# Fitting a nanobody to a bacterial S4 domain protein

The surface this nanobody covers pairs a charged helical stretch with neighboring strand and loop residues. It belongs to a bacterial RNA-binding S4 domain-containing protein. All structures and binding effects described here are computed, not measured.

Target sequence: MRLDQFLQKTGIVKRRSLAKEICDRGQVEIGGRSAKAAHEVSPKDILKVKFHDRRCTYTVLGIPQGNVKKEDRVKYAQLTSEERFHEE

Starting nanobody: QVQLQESGGGLVQSGGSLRLSCAASRNIRSLAFMGWYRQAPGNQRELVASILLDGTIDYVDSVKGRFTISRDIAENTVYLQMNSLNPEDTAVYYCKGIEASPGSANDYWGKGTQVTVSS

A model of the two together, with the target as the first chain:
Amino acid sequence: MRLDQFLQKTGIVKRRSLAKEICDRGQVEIGGRSAKAAHEVSPKDILKVKFHDRRCTYTVLGIPQGNVKKEDRVKYAQLTSEERFHEE
Amino acid sequence: QVQLQESGGGLVQSGGSLRLSCAASRNIRSLAFMGWYRQAPGNQRELVASILLDGTIDYVDSVKGRFTISRDIAENTVYLQMNSLNPEDTAVYYCKGIEASPGSANDYWGKGTQVTVSS
Repeated sequence: MRLDQFLQKTGIVKRRSLAKEICDRGQVEIGGRSAKAAHEVSPKDILKVKFHDRRCTYTVLGIPQGNVKKEDRVKYAQLTSEERFHEE
Repeated sequence: QVQLQESGGGLVQSGGSLRLSCAASRNIRSLAFMGWYRQAPGNQRELVASILLDGTIDYVDSVKGRFTISRDIAENTVYLQMNSLNPEDTAVYYCKGIEASPGSANDYWGKGTQVTVSS
């Protein structure tokens, strides 16, 4: 599954187009390197996602086969840390 | 394997309160999700309240302000405090847990406890 699709399906990012944009801006890292929107996500990947007001780290647990119910998001991605920023 | 057992159901008058308990057979820190569902006759099972391992809580709109989900990690137990009950809350209430790790996810369900609210 593409990284941008994974981010949207798991609810990390609400819209697929925004997920693609943040990947293209280098705001998503896997293994210490920026990952492109087309990057194929695998279980055990560590995603570091930089938002405007925070940085979040997720462990990939599984790859969705279709739409993901909100209650089932815990099956696919686990938030392992969150660091909030003060905006300047 | 995780076994979940609900208790605390029963018959109560409209406006009354009940507290449901869901005891887990082992440490609930291994469960990424715990939640309460209910199923009235002729309806599908619906999520009522949930608590994530990080403490994030969610409720269905019809119970907000009346129901409170909580947990006691030391007792491996999740609770549902149900206040201001009305006949529309009548259902079998089920506890669910989700255990997830890389490459593996398992759902666990309790057997259910009946809640009946008389008018």

Numbering is sequential along each chain, with no antibody scheme. Every swap is made in the nanobody, on the running best.

## 1. F33Q and G103L

Q: Would this candidate be a predicted improvement on the starting design?

A: No, it is a large setback. In CDR1, Phe33 packs against target Glu71 and Val74, while in CDR3, Gly103 forms a backbone-to-backbone hydrogen bond with target Leu61. The candidate has no reliable docking arrangement. Losing the ring or crowding the backbone could each be responsible.

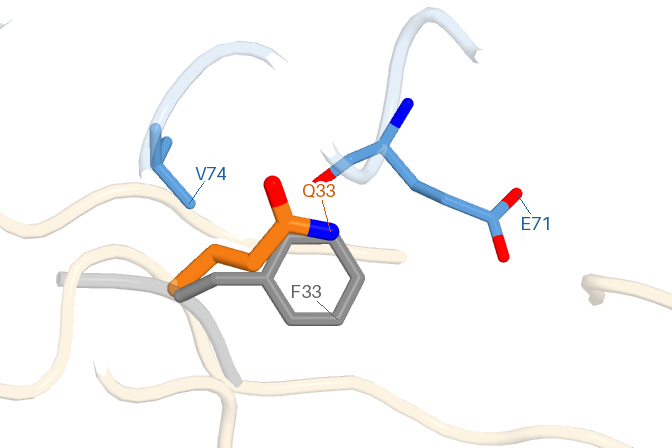
F33Q overlaid on the earlier pose, with the old side chain gray, the new one orange, and target Glu71 and Val74 blue. Here and below, any dashes link polar atoms that lie close in one sampled model; only those that persist from model to model count as bonds in the text.

## 2. S30I and A32K

Q: Should this pair be considered a predicted gain of binding?

A: Yes, it gains, and becomes the running best. In CDR1, Ala32 touches only target Val74. The longer Lys32 keeps that contact, reaches target Leu61 and hydrogen-bonds to target Gln78. Neither Ser30 nor Ile30 contacts the target consistently, so lysine is the likelier contributor, though it is not tested alone.

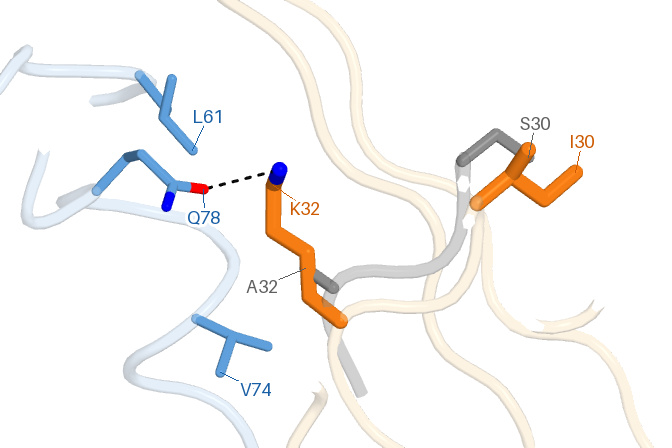
A32K and S30I, with target Leu61, Val74 and Gln78.

## 3. D107Q

Q: How does D107Q stack up against the running best on predicted binding?

A: Far behind it. Asp107 in CDR3 forms a salt bridge with target Lys75, and with glutamine the complex becomes uncertain. A neutral amide can hydrogen-bond, but apparently cannot replace the negative charge.

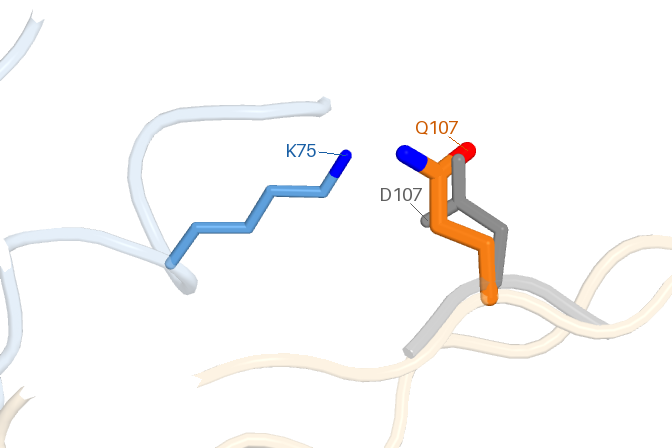
D107Q overlaid on the earlier pose, beside target Lys75.

## 4. I98N

Q: Can I order I98N and expect to keep binding?

A: No, predicted binding drops sharply. Ile98 in CDR3 rests on target Val74 and Lys75, and the candidate finds no dependable fit. Short, polar asparagine probably makes a poor cover for valine and the hydrocarbon stem of lysine.

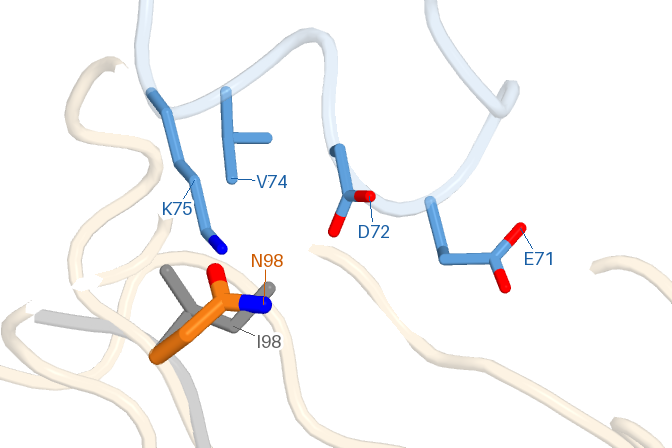
I98N overlaid on the earlier pose, with target Glu71, Asp72, Val74 and Lys75.

## 5. S101V and D107Y

Q: Claim: this candidate is predicted to outbind the running best. Agree or disagree?

A: Disagree; it fares much worse, with no clear placement. Ser101 in CDR3 only grazes target Leu61, whereas Asp107 pairs with target Lys75. Losing that charge is the likelier cause, given candidate 3, but the swaps are not separated.

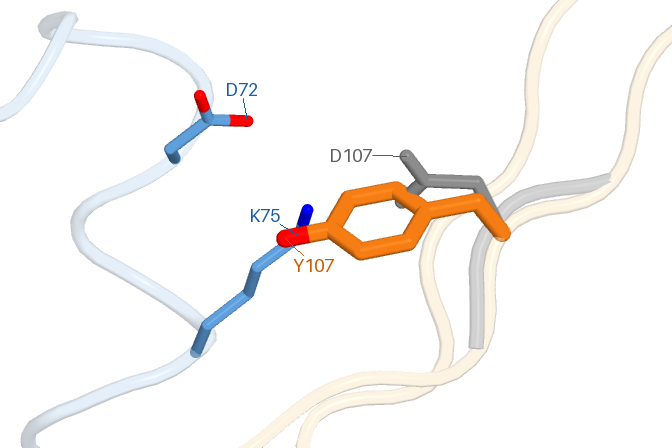
D107Y overlaid on the earlier pose, near target Asp72 and Lys75.

## 6. G103R

Q: Does predicted binding rise after G103R?

A: No, it falls steeply, and the pose is unreliable. Gly103 bonds to target Leu61 through its backbone. That close approach may leave no room for a side chain, or require backbone angles that favor glycine.

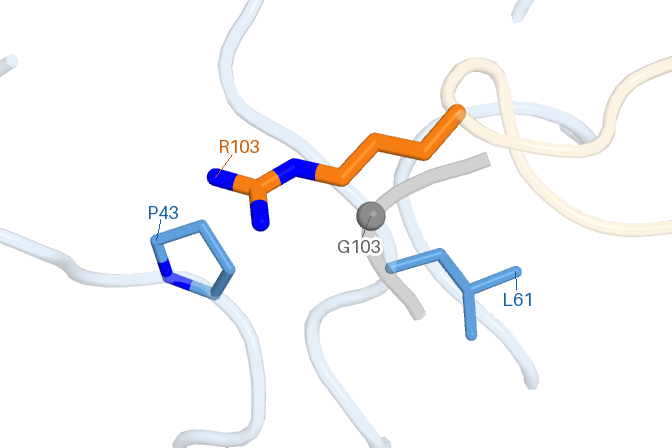
G103R, with target Pro43 and Leu61.

## 7. G103L

Q: Would adopting G103L alone improve the predicted hit?

A: No, it is a major setback, without a convincing complex. Uncharged leucine fares as arginine does, suggesting that the bond to target Leu61 depends on space or backbone shape. This swap could account for candidate 1, leaving the effect of F33Q unknown.

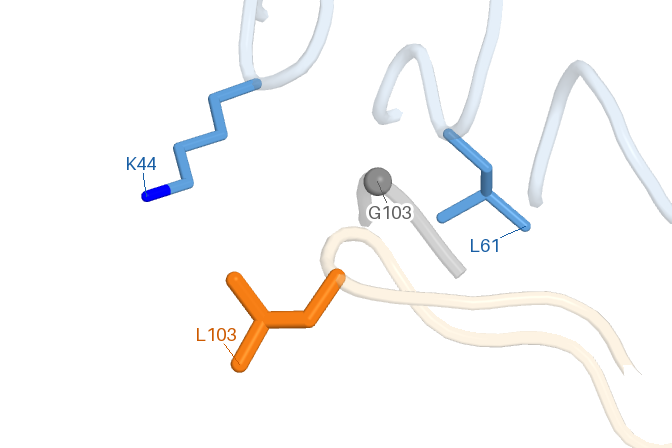
G103L overlaid on the earlier pose, beside target Lys44 and Leu61.

## 8. D107S

Q: Does D107S count as a predicted gain-of-binding swap?

A: No, it loses heavily and docks ambiguously. Serine is small and polar but cannot form Asp107's salt bridge to target Lys75. With glutamine also losing, charge looks like the missing ingredient.

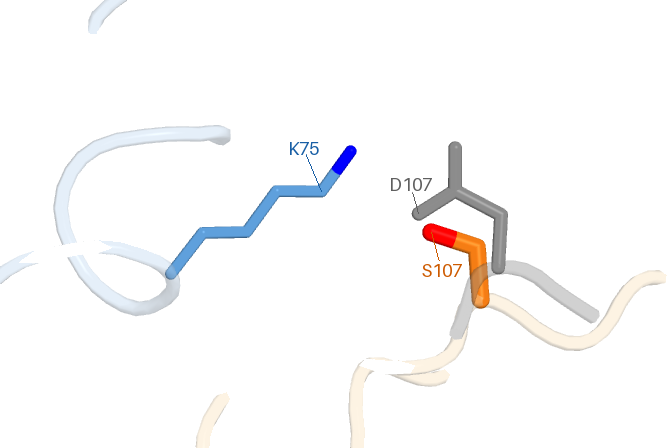
D107S, beside target Lys75.

## 9. K32G and D107S

Q: Where does this pair stand against the running best on predicted binding?

A: Far behind, with no settled pose. Glycine removes the side chain that reaches target Leu61, Val74 and Gln78, and serine removes the charge facing target Lys75. D107S is already very costly alone, so this says little about position 32.

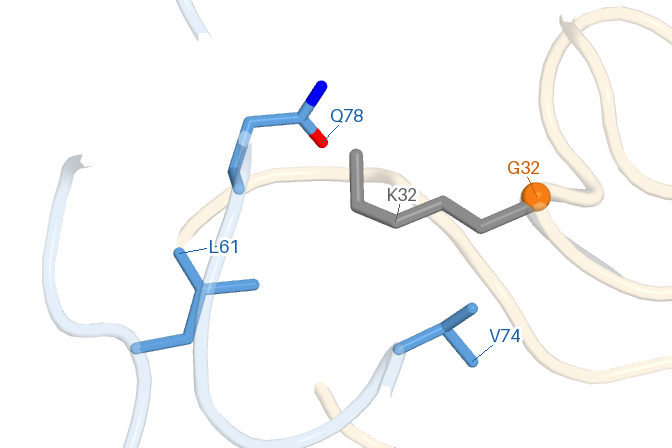
K32G overlaid on the earlier pose, with target Leu61, Val74 and Gln78.

## 10. I98Y

Q: Could I order I98Y without expecting a loss of binding?

A: No, a large drop is predicted, and the fit becomes doubtful. Tyrosine offers ample packing surface, but its long, flat side chain may not suit the space Ile98 fills against target Val74 and Lys75. Shape seems to matter alongside hydrophobicity.

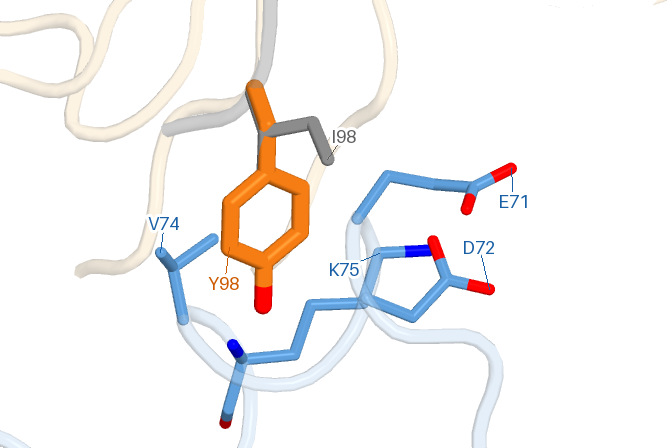
I98Y overlaid on the earlier pose, with target Glu71, Asp72, Val74 and Lys75.

## 11. G103V

Q: Claim: G103V is a better predicted binder than the running best. Agree or disagree?

A: Disagree; it is far worse and cannot be placed with confidence. Valine is smaller than leucine but branches right beside the backbone, plausibly disturbing glycine's hydrogen bond to target Leu61.

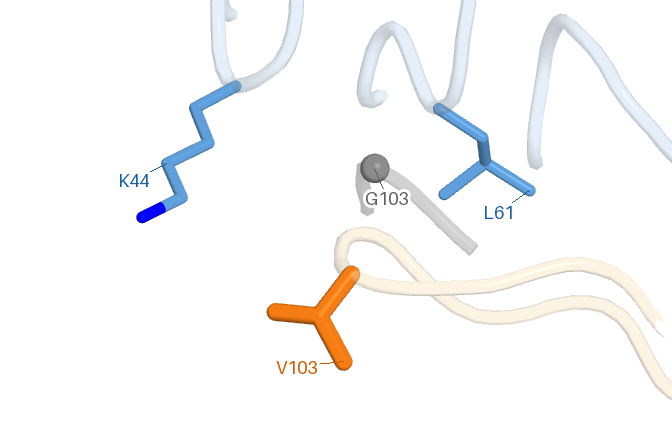
G103V overlaid on the earlier pose, beside target Lys44 and Leu61.

## 12. F33L and P102G

Q: Does modelled binding rise with these swaps?

A: No, it falls a long way, leaving no trustworthy pose. Leucine shrinks Phe33's surface against target Glu71 and Val74. Glycine removes Pro102's packing on target Lys44 and Leu61 and probably loosens CDR3. Either could be responsible.

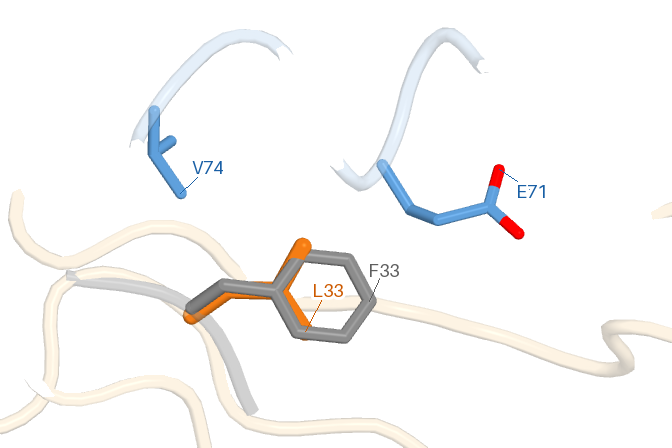
F33L overlaid on the earlier pose, with target Glu71 and Val74.

## 13. P102I

Q: Would replacing the running best with P102I be a predicted improvement?

A: Yes, and it is carried forward. Ile102 keeps proline's contacts with target Lys44 and Leu61 and adds target Thr59. Its branched hydrophobic side chain seems to cover more of these strand and loop residues, and proline's rigid ring appears dispensable.

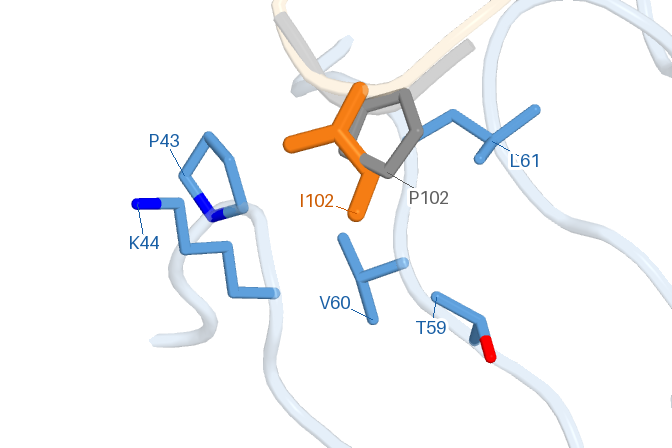
P102I, with target Pro43, Lys44, Thr59, Val60 and Leu61.

## 14. G103P

Q: Should G103P be considered a gain in predicted binding?

A: No, it is a severe loss, with uncertain docking. Proline restricts the backbone and lacks an amide hydrogen, either of which could upset the bond to target Leu61. Like the other replacements, it also adds bulk where glycine has none.

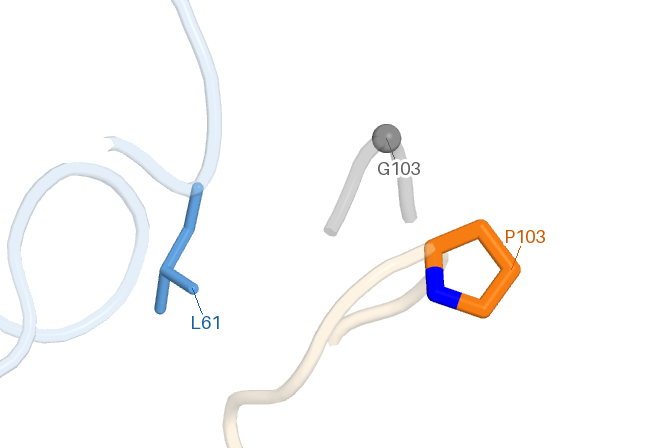
G103P, beside target Leu61.

## 15. A100Y

Q: How does A100Y compare with the running best on predicted binding?

A: It trails far behind, without a credible pose. Ala100 in CDR3 only brushes target Leu61, Val74 and Lys75. Light contact need not mean spare room, and a ring probably crowds this spot.

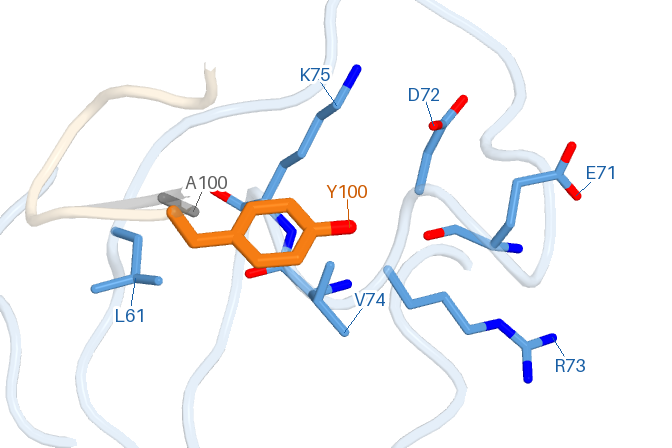
A100Y overlaid on the earlier pose, with target Leu61 and Glu71 through Lys75.

## 16. L52F and I98R

Q: Can I order this pair and expect binding to hold?

A: No, predicted binding plunges and no firm arrangement emerges. Leu52 in CDR2 hardly meets target Val74, while Ile98 packs against both it and target Lys75. A long, positive arginine beside that lysine is the likelier problem, although neither swap is isolated.

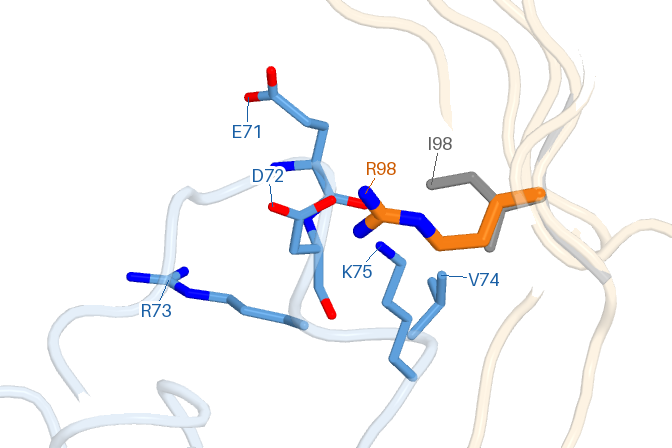
I98R overlaid on the earlier pose, with target Glu71 through Lys75.

## 17. L52Y

Q: Claim: L52Y is predicted to bind better than the running best. Agree or disagree?

A: Agree, and it becomes the running best. Where leucine only skims target Val74, Tyr52 packs against both it and target Glu71. The ring seems to fill a gap along the helix, outweighing the accompanying loss of Ile102's contact with target Leu61.

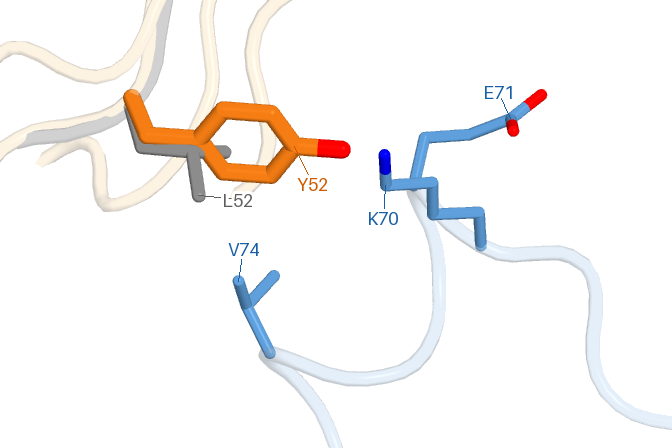
L52Y, with target Lys70, Glu71 and Val74.

## 18. A105R

Q: Does computed binding rise after A105R?

A: No, it falls sharply, and the pose is in doubt. Ala105 in CDR3 lies against target Lys75. Arginine adds both bulk and like charge there, and either might disrupt the fit.

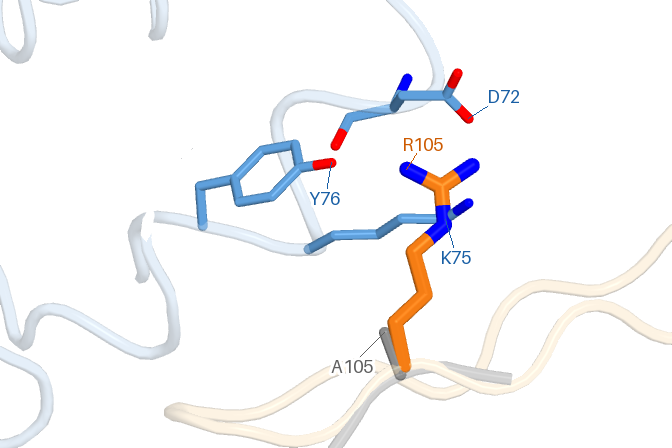
A105R overlaid on the earlier pose, with target Asp72, Lys75 and Tyr76.

## What this target wants

The overall best is candidate 17, carrying S30I, A32K, L52Y and P102I. Its modelled interface is confident, and its predicted binding is far better than the starting design's.

Final nanobody: QVQLQESGGGLVQSGGSLRLSCAASRNIRILKFMGWYRQAPGNQRELVASIYLDGTIDYVDSVKGRFTISRDIAENTVYLQMNSLNPEDTAVYYCKGIEASIGSANDYWGKGTQVTVSS

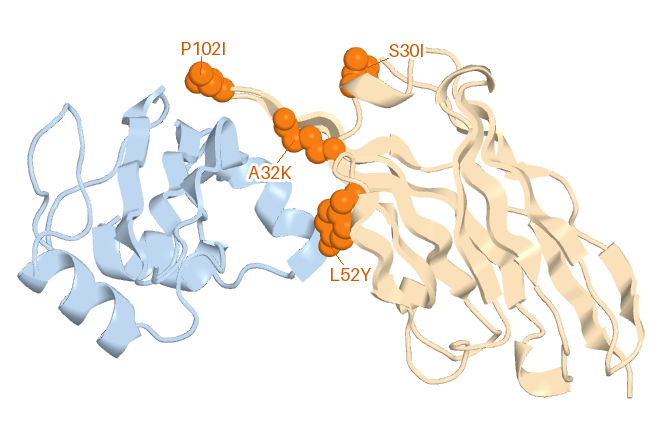
The final complex, with the target pale blue, the nanobody pale orange and the side chains that differ from the start as orange spheres.

The predictions favor close packing along the target's helix, with complementary charges around it. Nanobody Ile98 covers target Val74 and Lys75, Tyr52 covers target Glu71 and Val74, and Phe33 and Leu47 also meet target Glu71. Small alanines at 100 and 105 fit against target Lys75, which pairs with Asp107. That negative charge is favored despite lying near target Asp72.

Nanobody Asp58 and Lys96 form salt bridges with target Lys70 and Asp72, respectively, and Tyr37 hydrogen-bonds to target Glu71, though no swap tests these three.

Beyond the helix, the predictions favor glycine at 103 for the backbone bond to target Leu61, and a branched hydrophobe at 102 against target Lys44 and Thr59. A long side chain with a hydrogen-bonding tip at 32 also appears useful for reaching target Gln78.

They disfavor replacing Gly103, neutralizing Asp107, putting polar or bulky residues at 98, and placing large side chains at 100 or 105.